Side-chain swaps in an antibody Fv against a DZANK-type domain-containing protein

Our target comes from a DZANK-type domain-containing protein of Chloroflexota: MQTCSRCNAQAQDYESECPRCHASLAEFSATAVALRRLQTNARVANVRVVAEANACPACQQVAGTYAKDQAPHLPVPGCSCPNGCCCFYEPMLTEIYP

Here is the starting Fv, with VH and VL each numbered sequentially: VH: QVQLVQSGAEVKKPGASVKVSCKASGYGFDLSAVHWVRQAPGQGLEWMGRIYFFFGNIKYAPRLQDRVTMTRDTSTSTVYMELSSLRSEDTAVYYCARGLLRDSPGMGVWGQGTTVTVSS VL: DVVMTQSPLSLPVTLGQPASISCKSSQSSVDKDEKNYFNWFQQRPGQSPRRLIYKVSNRDSGVPDRFSGSGSGTDFTLKISRVEAEDVGVYYCMQRIGALYTFGQGTRLEIK

Modelled complex:
């Protein structure tokens, strides 16, 4: 499932636009916005894609750590999870607090 | 340098709920994971779940997912853990822990612990 | 569920002698970063846990170099080259597999 960040409507993984407000989900899905925020944050070095231990094979294969500009987009293509892709991004930071 | 300060001890009856707070002093939680871990008297550590402060993204331990709720308040740099339908076996010290910059999903800094006693 | 099994559960050690604690995971990670999320913690009597080692072998700030971590796959080890009195406490391993974190049952280190 995808969540539109503009209106909170739910969309299937295969939909390219929000069913309510027609925003591009490639740009305005909750996961797309989260990734962009991580990519533009100077304290973020890497992004990890996290899958559940029982996630579908497609999600398990993409799970891992990436340079922030090389992280795969979510939802994972070919995901067979019953409720759609459940992967999410985690930040990996470069700074130590003073 | 970073400290996590938790709310004070609680005494509850079975069936009640408890809400424990964890506040970062100095710098806030930022992009770190914040974990809740409990320890029953004389027992080991049990992971309860974690919340990413920036995203609000939550994962609960499966054994507790029906009874635990985690929330955060970004304006006060505080996270909360609420455990409902308390039982005597929920008597424990409850810790919050957060990630560090080199290991943001980890548990590099721990709070002082909050004792929750559930007795009839 | 993932189970982390520590051995031994009780470890009496003579001051100045080495100590070794084993931790075995019931599952291997499903991603390439499993090694990065294996930690060791120390809990001294009456205190909160303290992380010693993160990402299998990296010492946290302020941790003495007599502590070292190693391992891969499902088998991990914490070593103390020369046990000191301040090392008394309970040691826990912890691993993240998927989105879940699991602690070992703990190893109590005591001075004999």
């Amino acid at each position: 499932m995808q969540t539109c960040s503009r209106c909170n409507a739910q969309a299937q993984d295969y939909e390219s636009e929000c069913p309510r407000c027609h925003a591009s989900l490639a740009e305005f899905s909750a996961t797309a916005v989260a990734l962009r925020r991580l990519q533009t944050n100077a304290r973020v070095a890497n992004v990890r894609v996290v899958a559940e231990a029982n996630a579908c094979p497609a999600c398990q294969q993409v799970a891992g750590t990436y340079a922030k500009d090389q992280a795969p987009h979510l939802p994972v293509p070919g995901c067979s999870c019953p409720n759609g892709c459940c992967c999410f991004y985690e930040p990996m930071l470069t700074e130590i607090y003073p | 340098q970073v400290q996590l300060v938790q709310s004070g001890a609680e005494v509850k009856k079975p069936g009640a709920s408890v809400k424990v707070s964890c506040k970062a002093s100095g710098y806030g939680f930022d992009l770190s994971a914040v974990h809740w871990v409990r320890q029953a008297p004389g027992q080991g550590l049990e992971w309860m779940g974690r919340i990413y402060f920036f995203f609000g993204n939550i994962k609960y331990a499966p054994r507790l997912q029906d009874r635990v709720t985690m929330t955060r308040d970004t304006s006060t740099s505080t996270v909360y853990m609420e455990l409902s339908s308390l039982r005597s076996e929920d008597t424990a010290v409850y810790y919050c822990a957060r990630g560090l910059l080199r290991d943001s999903p980890g548990m590099g800094v721990w709070g002082q612990g909050t004792t929750v006693t559930v007795s009839s | 569920d993932v189970v982390m099994t520590q051995s031994p559960l009780s470890l009496p050690v003579t001051l100045g002698q080495p100590a070794s604690i084993s931790c075995k995971s019931s599952q291997s990670s499903v991603d390439k970063d499993e090694k990065n999320y294996f930690n060791w913690f120390q809990q001294r009597p009456g205190q909160s846990p303290r992380r010693l080692i993160y990402k299998v072998s990296n010492r946290d700030s302020g941790v003495p170099d007599r502590f070292s971590g190693s391992g891969s796959g499902t088998d991990f080890t914490l070593k103390i080259s020369r046990v000191e009195a301040e090392d008394v406490g309970v040691y826990y391993c912890m691993q993240r597999i998927g989105a879940l974190y699991t602690f070992g049952q703990g190893t109590r280190l005591e001075i004999k």

Every structure and effect on binding described here is a computer prediction, not a laboratory measurement.

1. We begin with VH G28S and D30M. Gly28 has no lasting contact with the target, while Asp30 forms a salt bridge with target Arg43. With these swaps, the modelled complex seems more loosely bound, so the start remains our parent sequence. The mutant cannot be placed reliably on the target. Losing the charge pair is a plausible cause, though replacing a flexible glycine could also matter.

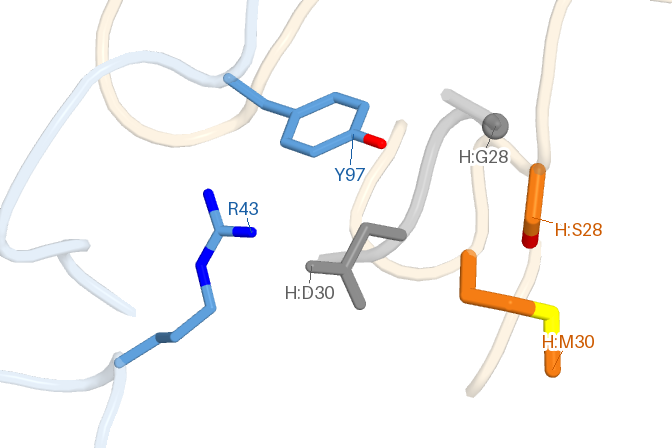
VH D30M and G28S near target Arg43 and Tyr97, with old side chains gray, new ones orange and target residues blue. These views use one predicted model apiece and draw its polar contacts as dashes; the text goes by what most predictions agree on, which may be fewer bonds.

2. Next come VH F29L and R98W, where neither old residue steadily touches the target. Following these swaps, predicted binding is essentially unaltered, and we keep the parent sequence. The new side chains find no partner either. VH Ser104 loses its hydrogen bond to the backbone of target Pro91, apparently at little cost.

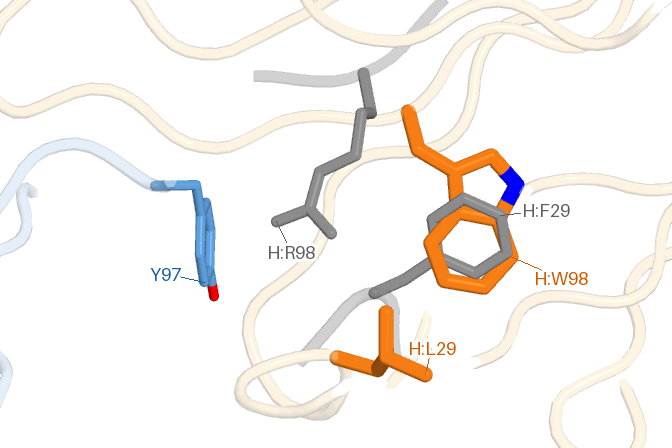
VH R98W and F29L, shown with target Tyr97.

3. Now VH F29L is paired with VH Y52R. Tyr52 lies against target Phe88 and Glu90 and hydrogen-bonds to the glutamate. In this mutant, interaction with the target is expected to be strongly disfavoured. No dependable pose emerges. Since F29L is tolerated in mutant 2, suspicion falls on Y52R: arginine complements the glutamate's charge, but probably cannot reproduce the ring's fit.

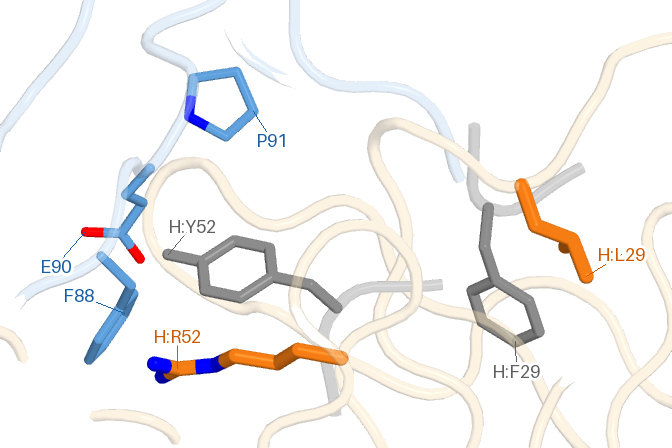
VH Y52R and F29L, with target Phe88, Glu90 and Pro91.

4. Consider VH F55L and N57Y. Phe55 rests on target Ala34, Leu38 and Pro91, and Asn57 on target Phe88. Should these swaps be adopted, the target is predicted to be held more tightly, so this becomes the parent sequence. Leu55 keeps target Ala34 and Leu38, while Tyr57 spans target Ala34 and Phe88. Relocating the aromatic bulk may cover this nonpolar patch better, though neither swap can take the credit alone.

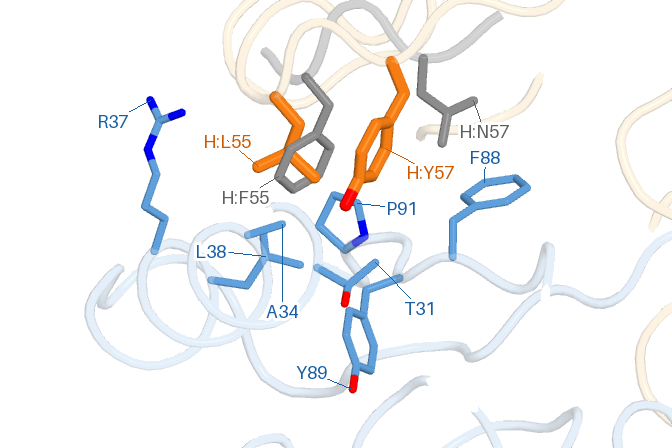
VH F55L and N57Y, with target Ala34, Leu38, Phe88 and Pro91.

5. We turn to VH Y27R and S104Y. Tyr27 touches target Tyr97, and Ser104 hydrogen-bonds to the backbone of target Pro91. Computationally, this mutant binds comparably to the parent sequence, which stays. Arg27 keeps the Tyr97 contact and pairs with target Glu95, and Tyr104 leans on Pro91. These gains may be offset, as the serine's bond goes and VH Leu101 leaves target Ile96.

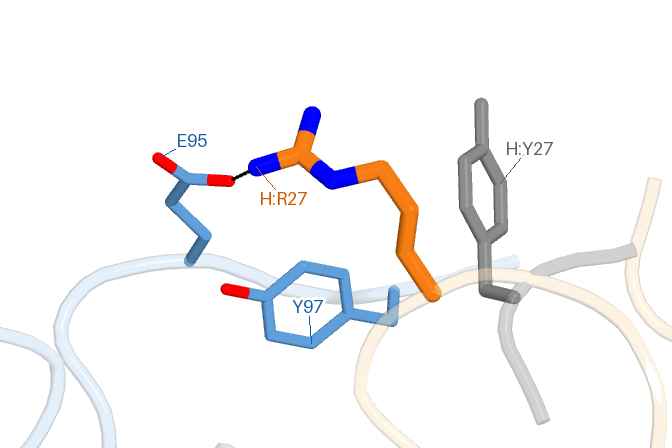
VH Y27R beside target Glu95 and Tyr97.

6. This mutant combines VH L55H and S104K with VL E34S and R96K. Leu55 covers target Ala34 and Leu38, Ser104 bonds to target Pro91, Glu34 grazes target Arg48 and Val50, and Arg96 pairs with target Glu90. By the model's reckoning, it is a far weaker binder than the parent sequence. Without a trustworthy pose, we cannot assign blame. One possibility is that lysine keeps arginine's charge but lacks the reach and geometry to serve Glu90.

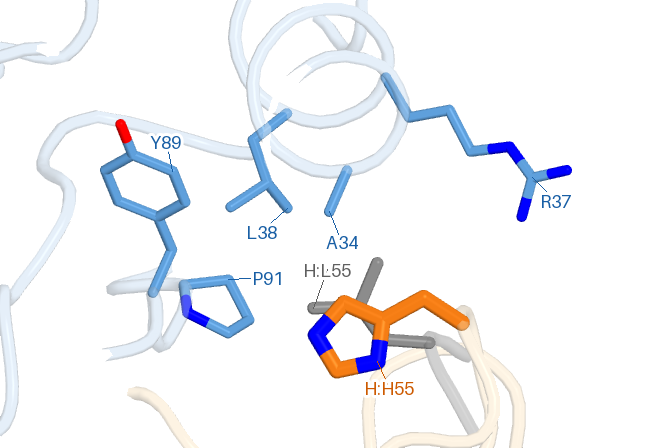
VH L55H, with target Ala34, Arg37 and Leu38.

7. Take VH R102L and VL K32Y, which replace basic residues that have no steady partner on the target. With these swaps, the modelled complex seems more tightly bound, and both enter the parent sequence. Leu102 now meets target Ile96, Tyr32 lies on target Ala51 and Gln60, and VH Arg98 hydrogen-bonds to the backbone of target Pro98. The additions perhaps outweigh packing lost by VH Leu101, VH Pro105 and VL Val30.

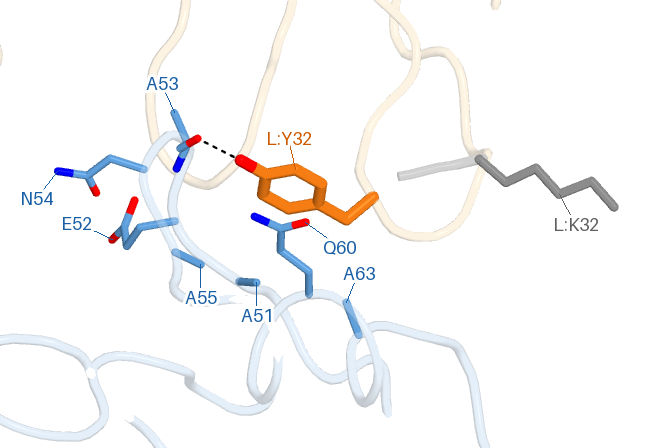
VL K32Y near target Ala51 and Gln60, with the old binder laid onto the new pose.

8. Next are VH L55S and Y57N. Leu55 sits on target Ala34 and Leu38, and Tyr57 on target Phe88. Following these swaps, computed binding is about the same, and the parent sequence stands. Ser55 only brushes Ala34, while Asn57 still meets Phe88. Neighbours seem to compensate: despite some losses elsewhere, VH Leu31, Arg50 and Phe54 pick up target Leu38, Phe88 and Ala34, respectively.

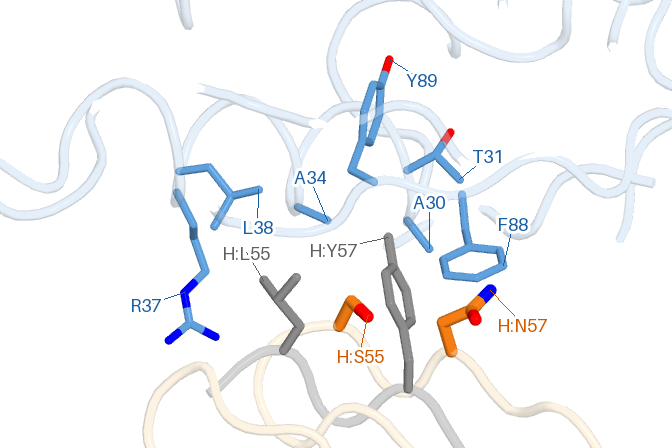
VH Y57N and L55S, with target Ala34, Leu38 and Phe88.

9. Here VH Y52A and F54R join VL Y32D and K35N. Tyr52 hydrogen-bonds to target Glu90, Phe54 contacts target Arg37 and Leu38, Tyr32 covers target Ala51 and Gln60, and Lys35 touches target Arg48. In this mutant, the predicted interaction is heavily disfavoured relative to the parent sequence. Its placement is uncertain. Removing three aromatic rings probably strips away packing, and target Arg37 may repel the new arginine.

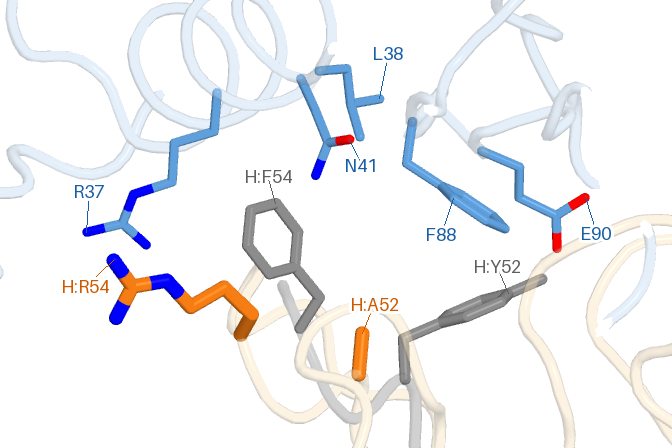
VH F54R and Y52A, with target Arg37, Leu38, Phe88 and Glu90.

10. Now look at VH L31V and R98E. Leu31 nestles against target Val44 and Leu93, and Arg98 bonds to the backbone of target Pro98. Should these swaps be adopted, the target is expected to be held more weakly, so we leave them out. Val31 retains only Leu93, Glu98 has no stable contact, and VH Tyr27, VH Phe54 and VL Ala99 also lose contacts. Valine may be too short, or the charge reversal may disturb the loops.

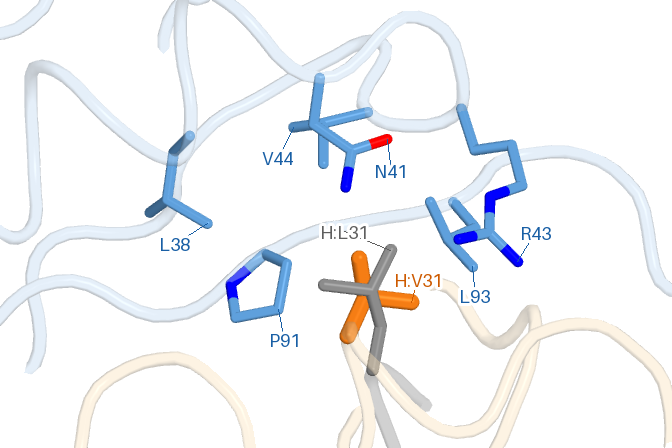
VH L31V among target Leu38, Val44, Pro91 and Leu93.

11. This mutant carries VH L55S and L101S with VL Y32K and K35E. Leu55 touches target Ala34 and Leu38, Leu101 target Leu93, Tyr32 target Ala51 and Gln60, and Lys35 target Arg48. Computationally, it binds much like the parent sequence, which we retain. Ser55 skims Ala34, and neither new VL residue engages the target. Ser101, however, contacts target Leu93 and Ile96 and hydrogen-bonds to the target backbone at Glu95 and Ile96, which may help balance the losses.

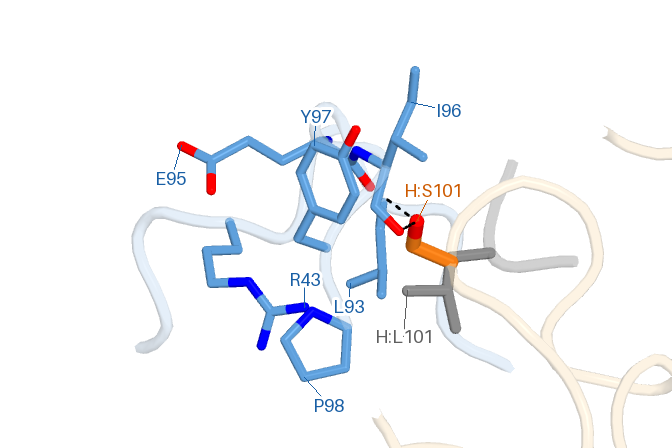
VH L101S, with target Leu93, Glu95 and Ile96.

12. We come to VH Y52K and VL R96H. Both old residues engage target Glu90, Tyr52 by a hydrogen bond and Arg96 by a salt bridge, although Arg96 also sits near the like charge of target Arg48. By the model's reckoning, this is a much weaker binder than the parent sequence. There is no credible pose to inspect. Glu90 plausibly loses its support, since lysine has no ring and histidine is short and mostly uncharged.

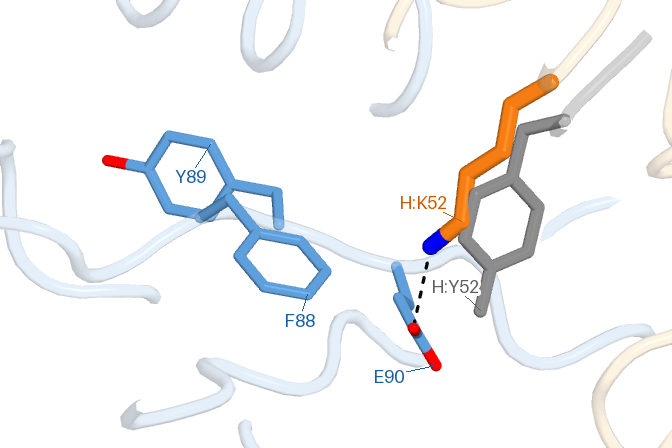
VH Y52K beside target Phe88, Tyr89 and Glu90.

13. Consider VH Y57N with VL Y32K. Tyr57 rests on target Phe88, and Tyr32 on target Ala51 and Gln60. With these swaps, the predicted complex seems just as tightly bound, and the parent sequence is unchanged. Asn57 makes only glancing contact, but Lys32 reaches target Ala63 and bonds to the backbone of target Gln61, while VL Asp33 bonds to target Thr65. Polar contacts apparently substitute for ring packing.

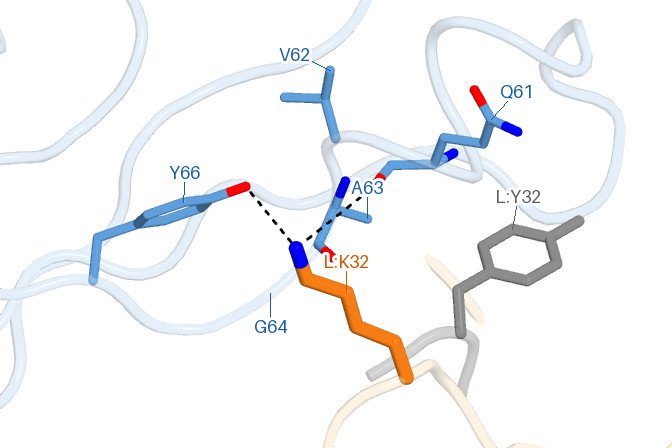
VL Y32K near target Gln61 and Ala63, with the old binder laid onto the new pose.

14. VH D30M returns, now with VL I97E. Asp30 pairs with target Arg43, and Ile97 touches target Ala53. Following these swaps, predicted binding is greatly reduced from that of the parent sequence. As in mutant 1, no reliable pose appears, which points to the aspartate without isolating it. Putting a charge against a nonpolar alanine may add to the penalty.

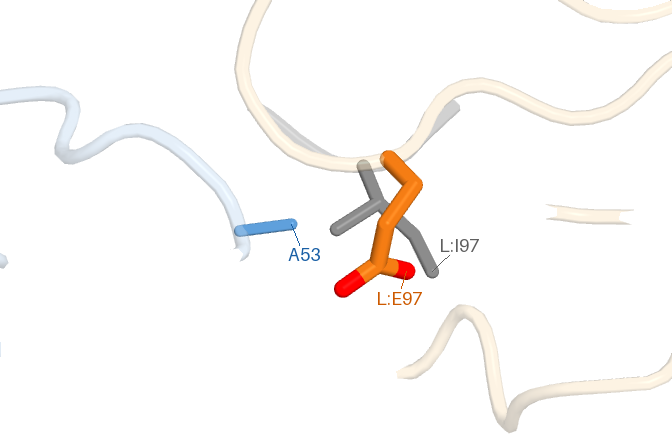
VL I97E beside target Ala53.

15. Now VH L55S, Y57N and L102R accompany VL G98R. Leu55 contacts target Ala34 and Leu38, Tyr57 target Phe88, and Leu102 target Ile96, while Gly98 just skirts target Val50 through Ala53. In this mutant, interaction with the target is predicted to be favoured, and all four swaps are carried forward. VL Arg98 lies along target Glu52 and Ala53, Asn57 keeps Phe88, and Ser55 and Arg102 touch only lightly. VH Leu31 and Phe54 gain nonpolar contacts. Because L55S and Y57N together are neutral in mutant 8, the gain likely involves the other swaps, perhaps through VL Arg98 filling space beside an acidic residue.

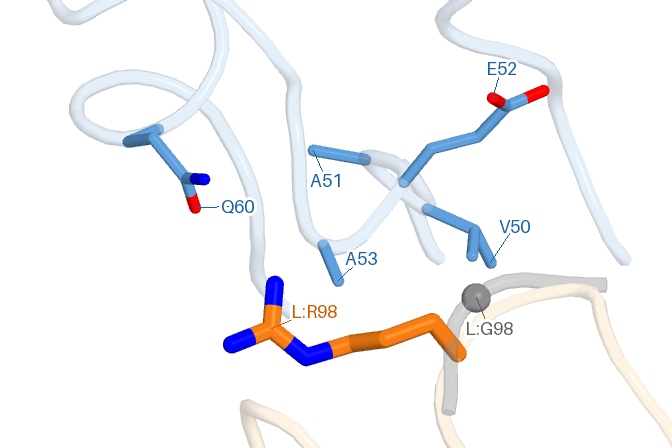
VL G98R, with target Val50, Ala51, Glu52 and Ala53.

Mutant 15 is the best overall, predicted to bind far better than the start, with moderate confidence in its interface: VH: QVQLVQSGAEVKKPGASVKVSCKASGYGFDLSAVHWVRQAPGQGLEWMGRIYFFSGNIKYAPRLQDRVTMTRDTSTSTVYMELSSLRSEDTAVYYCARGLLRDSPGMGVWGQGTTVTVSS VL: DVVMTQSPLSLPVTLGQPASISCKSSQSSVDYDEKNYFNWFQQRPGQSPRRLIYKVSNRDSGVPDRFSGSGSGTDFTLKISRVEAEDVGVYYCMQRIRALYTFGQGTRLEIK

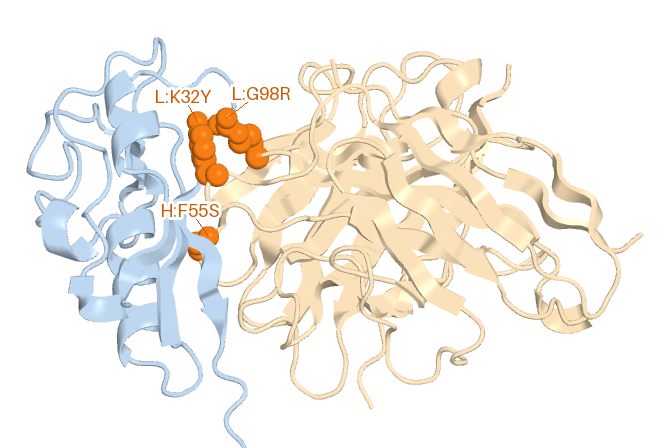
The whole final complex, with the target pale blue, the binder pale orange and side chains that differ from the start as orange spheres.

So what does this target want? The predictions favour a tyrosine at VH 52, against target Phe88 and Glu90, and an arginine at VL 96 to pair with that glutamate. They favour sizeable nonpolar side chains, VH Leu31 and Phe54, over target Leu38 and Pro91. Around these, the best design matches charges: VH Asp30 faces target Arg43, VL Asp31 and Asp33 face target Arg48, which VL Tyr37 also hydrogen-bonds to, and VH Lys59 and VL Arg98 lie against target Glu52.

There is more freedom at VH 55, 57, 101, 102 and 104 and at VL 32, where quite different side chains can serve. The predictions argue against replacing VH Tyr52 or VL Arg96, even with a positive residue, and against neutralising VH Asp30, shortening VH Leu31, making VH 98 acidic, or putting a charge at VH 54 or VL 97. Each of these cautions is an inference from swaps made in combination.